The binder, an antibody Fv, covers a patch of β-strands and neighbouring loops, where valine and tyrosine side chains lie among charged ones. This surface belongs to a YbgC/FadM family acyl-CoA thioesterase from Bacillota.

Target: MSSSKTEITVRYNETDQMGIVHHSNYINYFEVARCDFIHLIGQTYKNLEAMGFMLPVLHVDCHYRSPAKYDDQVIIETKIKEYNGVRMTFEYVAYRKEDETVLVHGSTSHCWTDKNLKPIALKKSSPELHEQLLQMMKD

Starting binder: VH: QVQLVQSGAEVKKPGASVKVSCKAFGYIFIDYLMHWVRQAPGQGLEWVGWIIPESGETNYAQKFQGRVTMTRDTSISTAYMELSRLRSDDTAVYYCARMIKYERVSRHFNYWGQGTMVTVSS VL: DIQMTQSPSSVSASVGDRVTIACRASQSISNKLNWYQQRPGKAPQLLIYAASTLRSGVPSRFSGSGSGTDFTLTINSLQPEDFATYYCQQSYREPFTFGGGTKLEIK

Predicted starting complex, target first:
């Protein structure tokens, strides 16, 4: 499997005065989707961090294509776009379940670090996790 | 609300060309791929190819390479498929079909046009 | 190219029956299998994608299962509007290919 699928129902407090999802909430939705992806490889952020592996966010981009409203069902599909053993980029597409209208697409970029936020190479530090991530990039 | 409306039926002689249009309504045209699929009378479905409306990039099934040209006009949200050097076995209903452009695991045709019958006869 | 084989080619059934349609791929396609319904004189419509995910608005009496090479569409408690032709389609690799179809007729 090369991607995960996350379903979110838009909550009332996630909408703004225009009655649509405030643009900032998609960053939170991307985090939920990224956590679901990490579960696909048999991991959690909690376990990775307990093992000494941190994954801070370095960059976020969002491209807003269509609005979502309160009580819309939103599907977010997440995949690894790039991974080189140190840096990793996730790619996200959020669409409305009903008609598959694309709402937002974007990415987050990350660096694997130790607990002191110093970059590490997973090939050396956790060869098993490294191979899992490479396998997720395969079809 | 999402709708794909195709041009009307065509009757052509062998050796001629046909150009079928597919006008998109109710969505952002450049966020999706447009595919073309055909169905000969009483037969199954056959994939012809796709176009990326934003860039104009195309990909055709090898069977149609050299005879098919897919184009679009993003200002009117319309895709086109032109098939040349028509033969009697090109008689079919030609469908346009929408697919989300962005890469992800799920690849499927979520909306279809009504179809355009192309009849090739002497 | 990946060949898709559907069976049976036709089924005669009554309202309320349970119907099962099989689709086999010539090589593993993971879960990249879609199901379409085509009523007479109409365009195909998506029922199921990724082997088992129902499209929004598709009745729960439809279900899909399988992975790899062997896939199944099941219709529980057949309704009058379900009499149509059903196609499987792989989306694993271009060219995208369809099964030969299964025509579901009133007995």
């Amino acid at each position: 499997m090369s991607s995960s699928k996350t379903e979110i129902t838009v909550r009332y407090n996630e909408t703004d005065q225009m009655g649509i999802v405030h643009h900032s909430n998609y960053i939170n939705y991307f985090e939920v989707a990224r956590c679901d992806f990490i579960h696909l490889i048999g991991q959690t952020y909690k376990n990775l961090e307990a093992m000494g592996f941190m994954l801070p966010v370095l960059h976020v981009d969002c491209h807003y294509r269509s609005p979502a409203k309160y009580d819309d069902q939103v599907i977010i599909e997440t995949k690894i776009k790039e991974y080189n053993g140190v840096r990793m980029t996730f790619e996200y597409v959020a669409y409305r379940k009903e008609d598959e209208t694309v709402l937002v697409h974007g990415s987050t970029s990350h660096c694997w670090t130790d607990k002191n936020l110093k970059p590490i190479a997973l090939k050396k530090s956790s060869p098993e996790l490294h191979e899992q991530l490479l396998q997720m990039m395969k079809d | 609300q999402v709708q794909l409306v195709q041009s009307g039926a065509e009757v052509k002689k062998p050796g001629a060309s046909v150009k079928v249009s597919c006008k998109a309504f109710g969505y952002i045209f450049i966020d999706y791929l447009m595919h073309w699929v055909r169905q000969a009378p009483g037969q199954g479905l056959e994939w012809v190819g796709w176009i990326i409306p934003e860039s104009g990039e195309t990909n055709y099934a090898q069977k149609f390479q050299g005879r098919v040209t897919m184009t679009r006009d993003t200002s009117i949200s319309t895709a086109y498929m032109e098939l040349s050097r028509l033969r009697s076995d090109d008689t079919a209903v030609y469908y346009c079909a929408r697919m989300i452009k962005y890469e992800r695991v799920s690849r499927h045709f979520n909306y279809w046009g009504q179809g355009t019958m192309v009849t090739v006869s002497s | 190219d990946i060949q898709m084989t559907q069976s049976p080619s036709s089924v005669s059934a009554s309202v309320g029956d349970r119907v099962t349609i099989a689709c086999r791929a010539s090589q593993s396609i993971s879960n990249k299998l879609n199901w379409y319904q085509q009523r007479p004189g109409k365009a195909p419509q998506l029922l199921i994608y990724a082997a088992s995910t129902l499209r929004s608005g598709v009745p729960s009496r439809f279900s899909g299962s399988g992975s790899g090479t062997d896939f199944t569409l099941t219709i529980n408690s057949l309704q009058p509007e379900d009499f149509a032709t059903y196609y499987c389609q792989q989306s694993y690799r271009e060219p995208f290919t369809f099964g030969g179809g299964t025509k579901l007729e009133i007995k």

Every structure and binding outcome here is computed, not measured. Numbering runs sequentially along each chain, and binder residues are marked VH or VL. Each trial modifies the parent, the best design so far.

## Trial 1: VH 104

VH R104, in CDR-H3, only grazes target E77. Does swapping R to F at position 104 tend to improve or spoil binding?

It is predicted to improve it, and this variant becomes the parent. The phenylalanine lies against target E77, T78, K79, E91, Y92 and V93, and its backbone hydrogen-bonds to S3, though VH Y102 loses its bond to target H105. The ring probably suits the nonpolar parts of these strand residues.

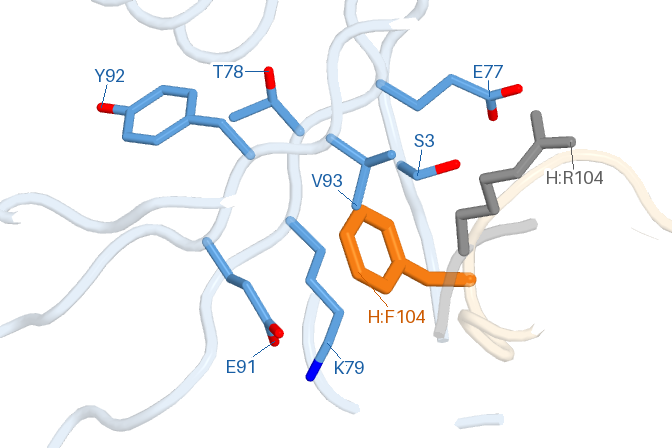
VH R to F at position 104, old side chain gray and new orange, with target residues including E77, K79 and V93 in blue. Throughout, dashed lines are the polar contacts of just the one model drawn; some don't hold up in repeat predictions, and the text doesn't count them.

## Trial 2: VH 104 and VL 53

VH F104 spans two target strands, while VL T53 has no lasting contact. Should VH F to R at position 104, with VL T to S at position 53, bind worse than the parent?

Yes, it is expected to. Arginine forms a salt bridge with target E77, and serine hydrogen-bonds to target K5, but these apparently cannot replace the ring's broad packing.

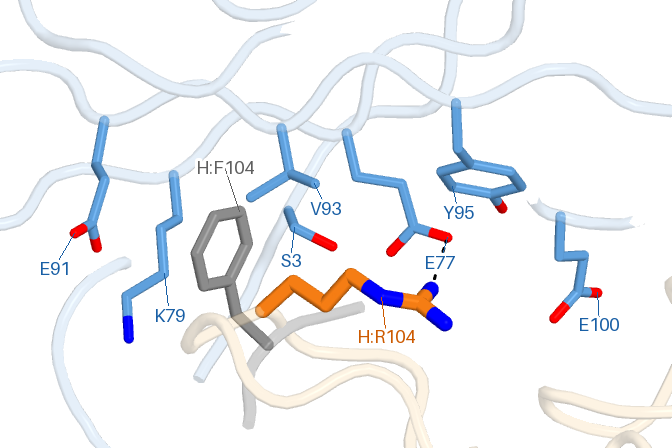
VH F to R at position 104, near target E77, V93 and Y95.

## Trial 3: VH 104 and 105

Beside VH F104, VH V105 rests on target E77, V93 and Y95. Do VH F to L at position 104 and V to L at position 105 make the binder stickier?

No, it is modelled as far less sticky. VH L104 takes over valine's patch, while VH L105 shifts to target M1, S2, S3 and K79. The loop seems to rearrange, and either swap could be responsible.

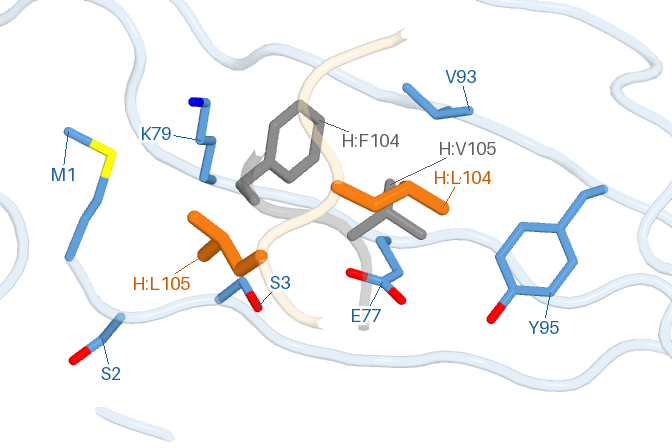
Leucines at VH 104 and 105, with target M1, S3, V93 and Y95.

## Trial 4: VH 106 and 111

VH S106 hydrogen-bonds to target K5 and E77, and VH Y111 touches target D99. With VH S to T at position 106 and Y to L at position 111, which binds more strongly, variant or parent?

Neither; the predictions look equivalent. Threonine's hydroxyl preserves the bonds. Leucine loses target D99, suggesting that this contact matters little.

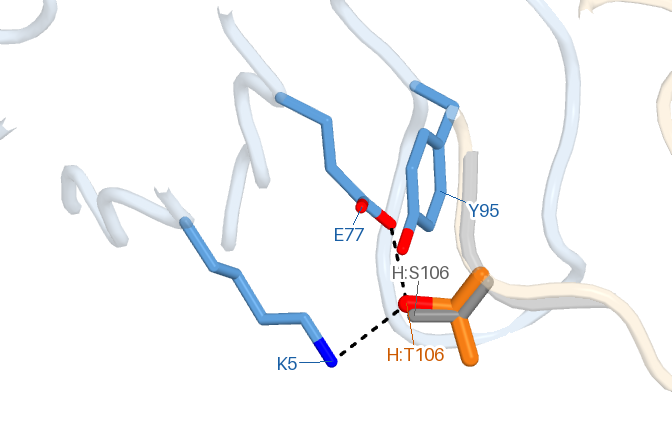
VH S to T at position 106, beside target K5, E77 and Y95.

## Trial 5: VH 32 and 105

VH Y32, in CDR-H1, hydrogen-bonds to the target backbone at E100 and V102, while VH V105 sits on the strands. Do VH Y to W at position 32 and V to K at position 105 improve or spoil binding?

They are predicted to spoil it badly. No reliable pose emerges, so contacts cannot explain why, although tryptophan lacks tyrosine's hydroxyl and lysine is long and charged.

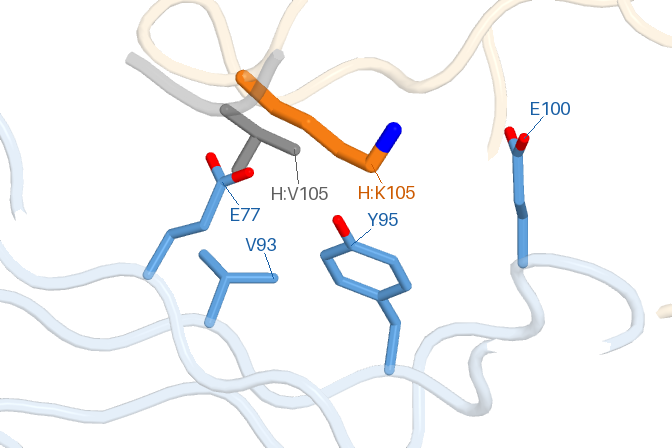
The site of VH V to K at position 105, with target E77, V93 and Y95.

## Trial 6: VH 105 and 111

VH V105 meets target E77, V93 and Y95, and VH Y111 meets target D99. Should VH V to H at position 105 and Y to K at position 111 weaken binding?

Yes, predicted binding falls sharply. Histidine leaves target V93 and Y95 for S3 and K5, and lysine finds no steady partner. Since losing target D99 is tolerated in trial 4, histidine is the likelier cause.

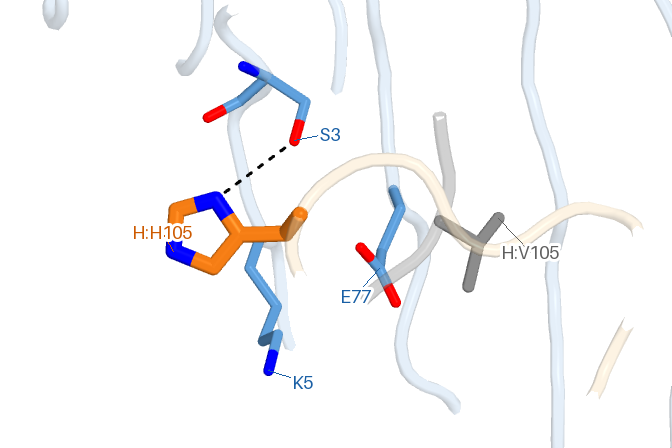
VH V to H at position 105, the old binder overlaid on the new pose, with target S3, K5 and E77.

## Trial 7: VH 105 and VL 56

VH V105 covers target V93 and Y95, and VL S56 touches target E98. Do VH V to N at position 105 and VL S to Q at position 56 make the binder stickier?

No, it is computed to be much less sticky. Glutamine keeps target E98, while asparagine hydrogen-bonds to target S3 and E77. Those bonds seem a poor exchange for valine's nonpolar packing.

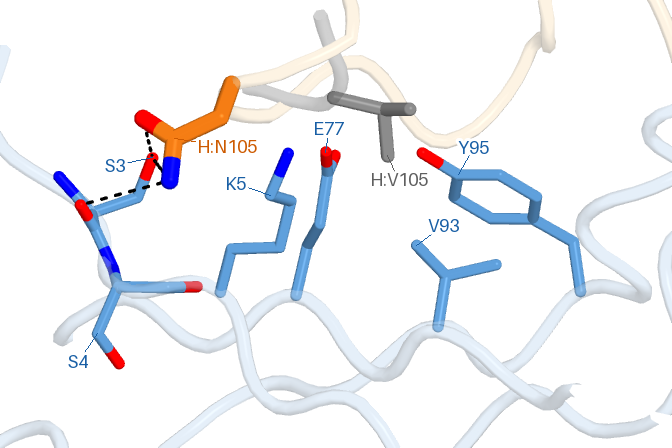
VH V to N at position 105, among target S3, E77, V93 and Y95.

## Trial 8: VH 110

VH N110 leans on target E100 and hydrogen-bonds to it. Rank N to S at position 110 against the parent: which binds more strongly?

Neither has a predicted edge. Serine keeps the hydrogen bond, so asparagine's extra packing appears dispensable.

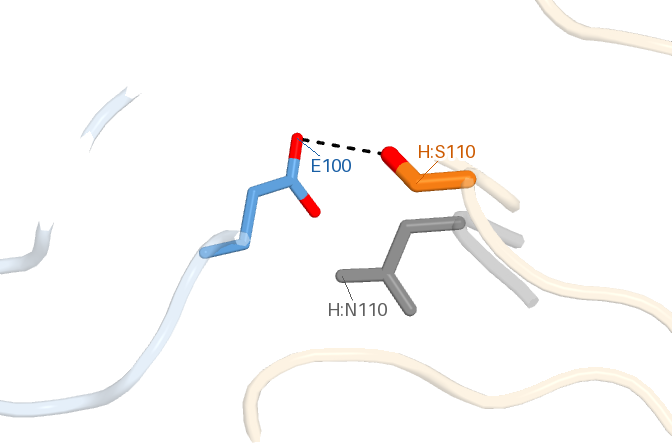
VH N to S at position 110, beside target E100.

## Trial 9: VH 32 and 100

VH Y32 bonds to the target backbone, and VH I100 nestles against target Y95 and V102. Do VH Y to I at position 32 and I to W at position 100 help or hurt?

They greatly hurt predicted binding, leaving no trustworthy pose. A missing hydroxyl and crowding by tryptophan are plausible causes, but cannot be separated.

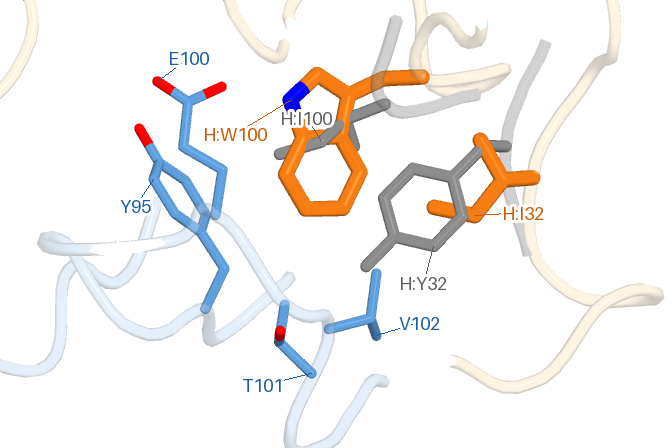
The sites of VH Y to I at position 32 and I to W at position 100, with target Y95, E100 and V102.

## Trial 10: VH 104 and 105

VH F104 and V105 both touch target E77 and V93. Should VH F to R at position 104 with V to A at position 105 bind worse?

Yes, far worse in the prediction. Arginine forms a salt bridge with target E91, but alanine scarcely reaches the surface. The drop exceeds that in trial 2, suggesting that alanine is too small.

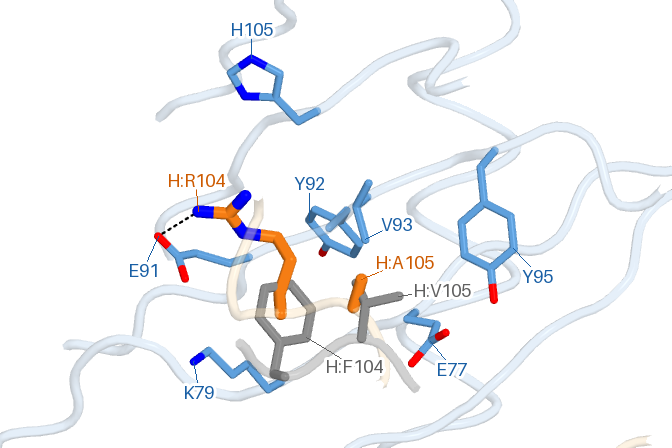
Arginine at VH 104 and alanine at VH 105, with target E77, E91 and V93.

## Trial 11: VH 111

VH Y111 lies against target D99. Does Y to F at position 111 make the binder stickier?

No, it is modelled as about equally sticky. The ring still meets target D99, so the hydroxyl seems unnecessary.

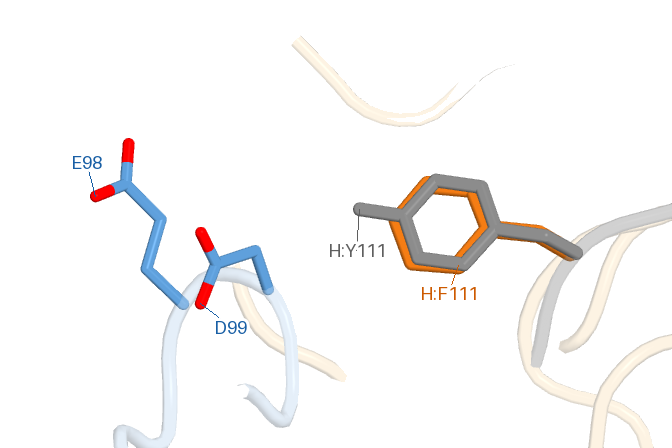
VH Y to F at position 111, near target E98 and D99.

## Trial 12: VH 104 and VL 93

VH F104 covers its two strands, while VL R93 makes no steady contact. Which binds more strongly, the parent or VH F to I at position 104 with VL R to S at position 93?

They are predicted to be about level. Serine also stays unengaged. Isoleucine loses the backbone bond to target S3 but covers the same strand residues, suggesting that this packing matters more than aromaticity.

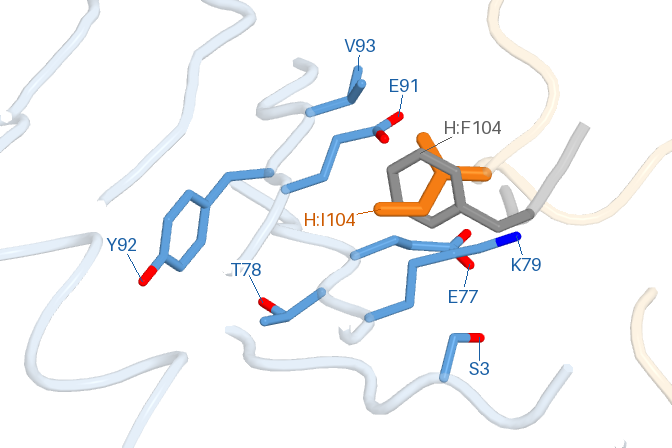
VH F to I at position 104, against target E77, K79, E91 and V93.

## Trial 13: VH 105

VH V105 sits against target E77, V93 and Y95. Does V to P at position 105 tend to improve or spoil binding?

It is expected to spoil it. Of those contacts, proline keeps only V93, and hydrogen bonds from VH Y32, F104 and S106 disappear. Its constrained backbone probably distorts the loop.

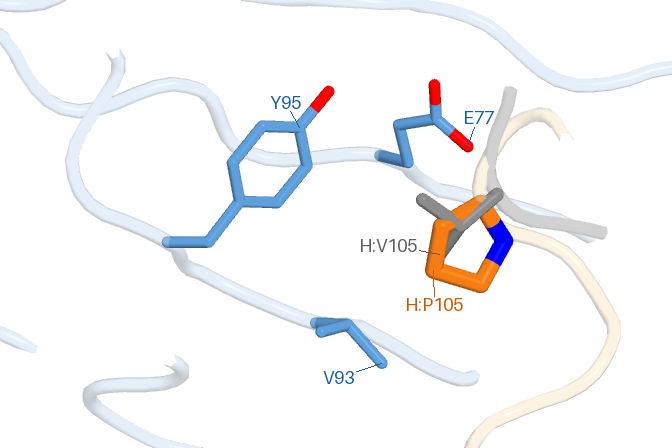
VH V to P at position 105, with target E77, V93 and Y95.

## Trial 14: VH 106 and 110

VH S106 bonds to target K5 and E77, and VH N110 to target E100. Should VH S to E at position 106 with N to S at position 110 bind worse?

No, it is predicted to bind better, and both swaps join the parent. Glutamate forms a salt bridge with target K5 and keeps the backbone bond to E77, despite that residue's like charge. Serine still bonds to target E100 and is neutral alone in trial 8, so the salt bridge probably explains the gain.

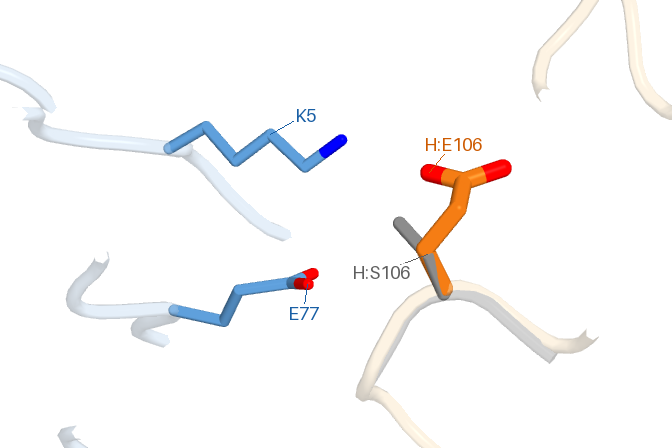
VH S to E at position 106, beside target K5 and E77.

## Trial 15: VH 53 and 105

VH P53, in CDR-H2, has no stable contact, while VH V105 touches target E77, V93 and Y95. Do VH P to S at position 53 and V to T at position 105 make the binder stickier?

Yes, it is modelled as stickier, and both swaps are carried forward. Threonine, branched like valine, keeps target E77 and V93 but loses Y95, and serine gains no partner. The contacts do not explain the gain, and neither swap is tested alone.

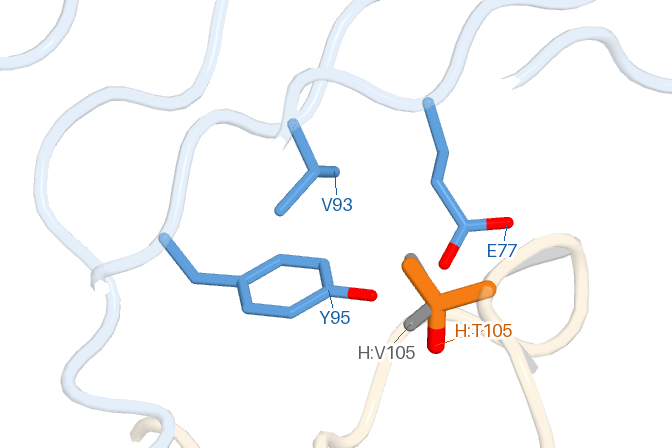
VH V to T at position 105, with target E77, V93 and Y95.

## Trial 16: VH 100

VH I100 rests on target Y95 and V102. Rank I to F at position 100 against the parent: which binds more strongly?

The parent is predicted to. Phenylalanine keeps both contacts and adds target E100, but may fit this spot less comfortably than the smaller isoleucine.

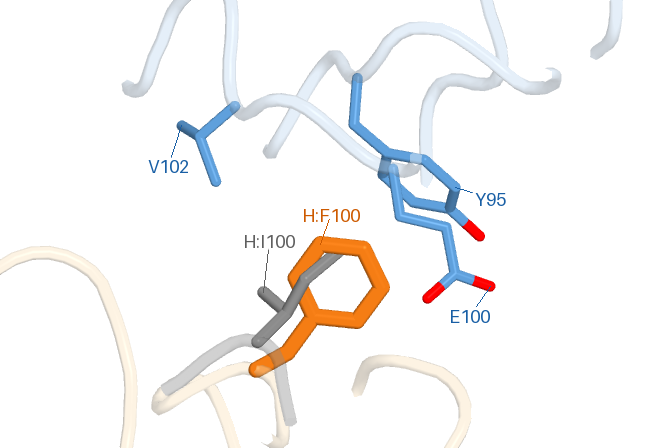
VH I to F at position 100, with target Y95, E100 and V102.

## What the predictions favor

The best design is the variant from trial 15, carrying VH S53, F104, T105, E106 and S110. It is predicted to bind far better than the start.

Final binder: VH: QVQLVQSGAEVKKPGASVKVSCKAFGYIFIDYLMHWVRQAPGQGLEWVGWIISESGETNYAQKFQGRVTMTRDTSISTAYMELSRLRSDDTAVYYCARMIKYEFTERHFSYWGQGTMVTVSS VL: DIQMTQSPSSVSASVGDRVTIACRASQSISNKLNWYQQRPGKAPQLLIYAASTLRSGVPSRFSGSGSGTDFTLTINSLQPEDFATYYCQQSYREPFTFGGGTKLEIK

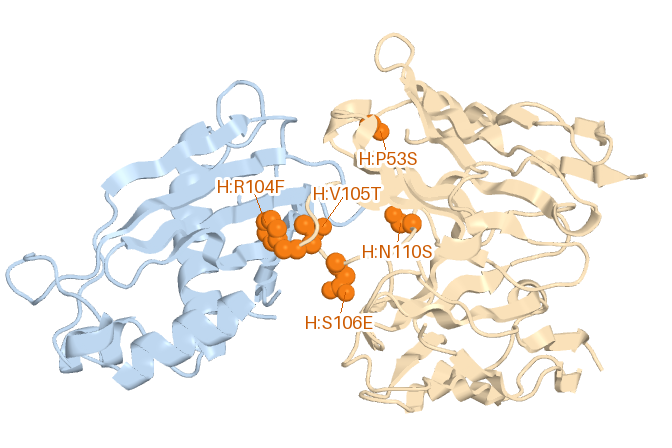
The final complex, target pale blue and binder pale orange, with side chains that differ from the start as orange spheres.

CDR-H3 carries most of the modelled interface. The predictions favor a hydrophobic side chain that spans the strands at VH 104, either phenylalanine or isoleucine. They favor small, β-branched threonine or valine at VH 105, and glutamate at VH 106 to pair with target K5.

They also support keeping VH I100 against target Y95 and V102 and, less certainly, VH Y32 for its bonds to the target backbone. VH 110 accepts asparagine or serine as a partner for target E100, and VH 111 tolerates phenylalanine or leucine. VH D31, R98, Y102 and H108 make contacts but remain untested.

The swaps to avoid are arginine at VH 104, proline at VH 105 and bulky aromatics at VH 100. Leucine, lysine, histidine, asparagine and alanine at VH 105 also look unfavorable, though each appears only alongside another swap.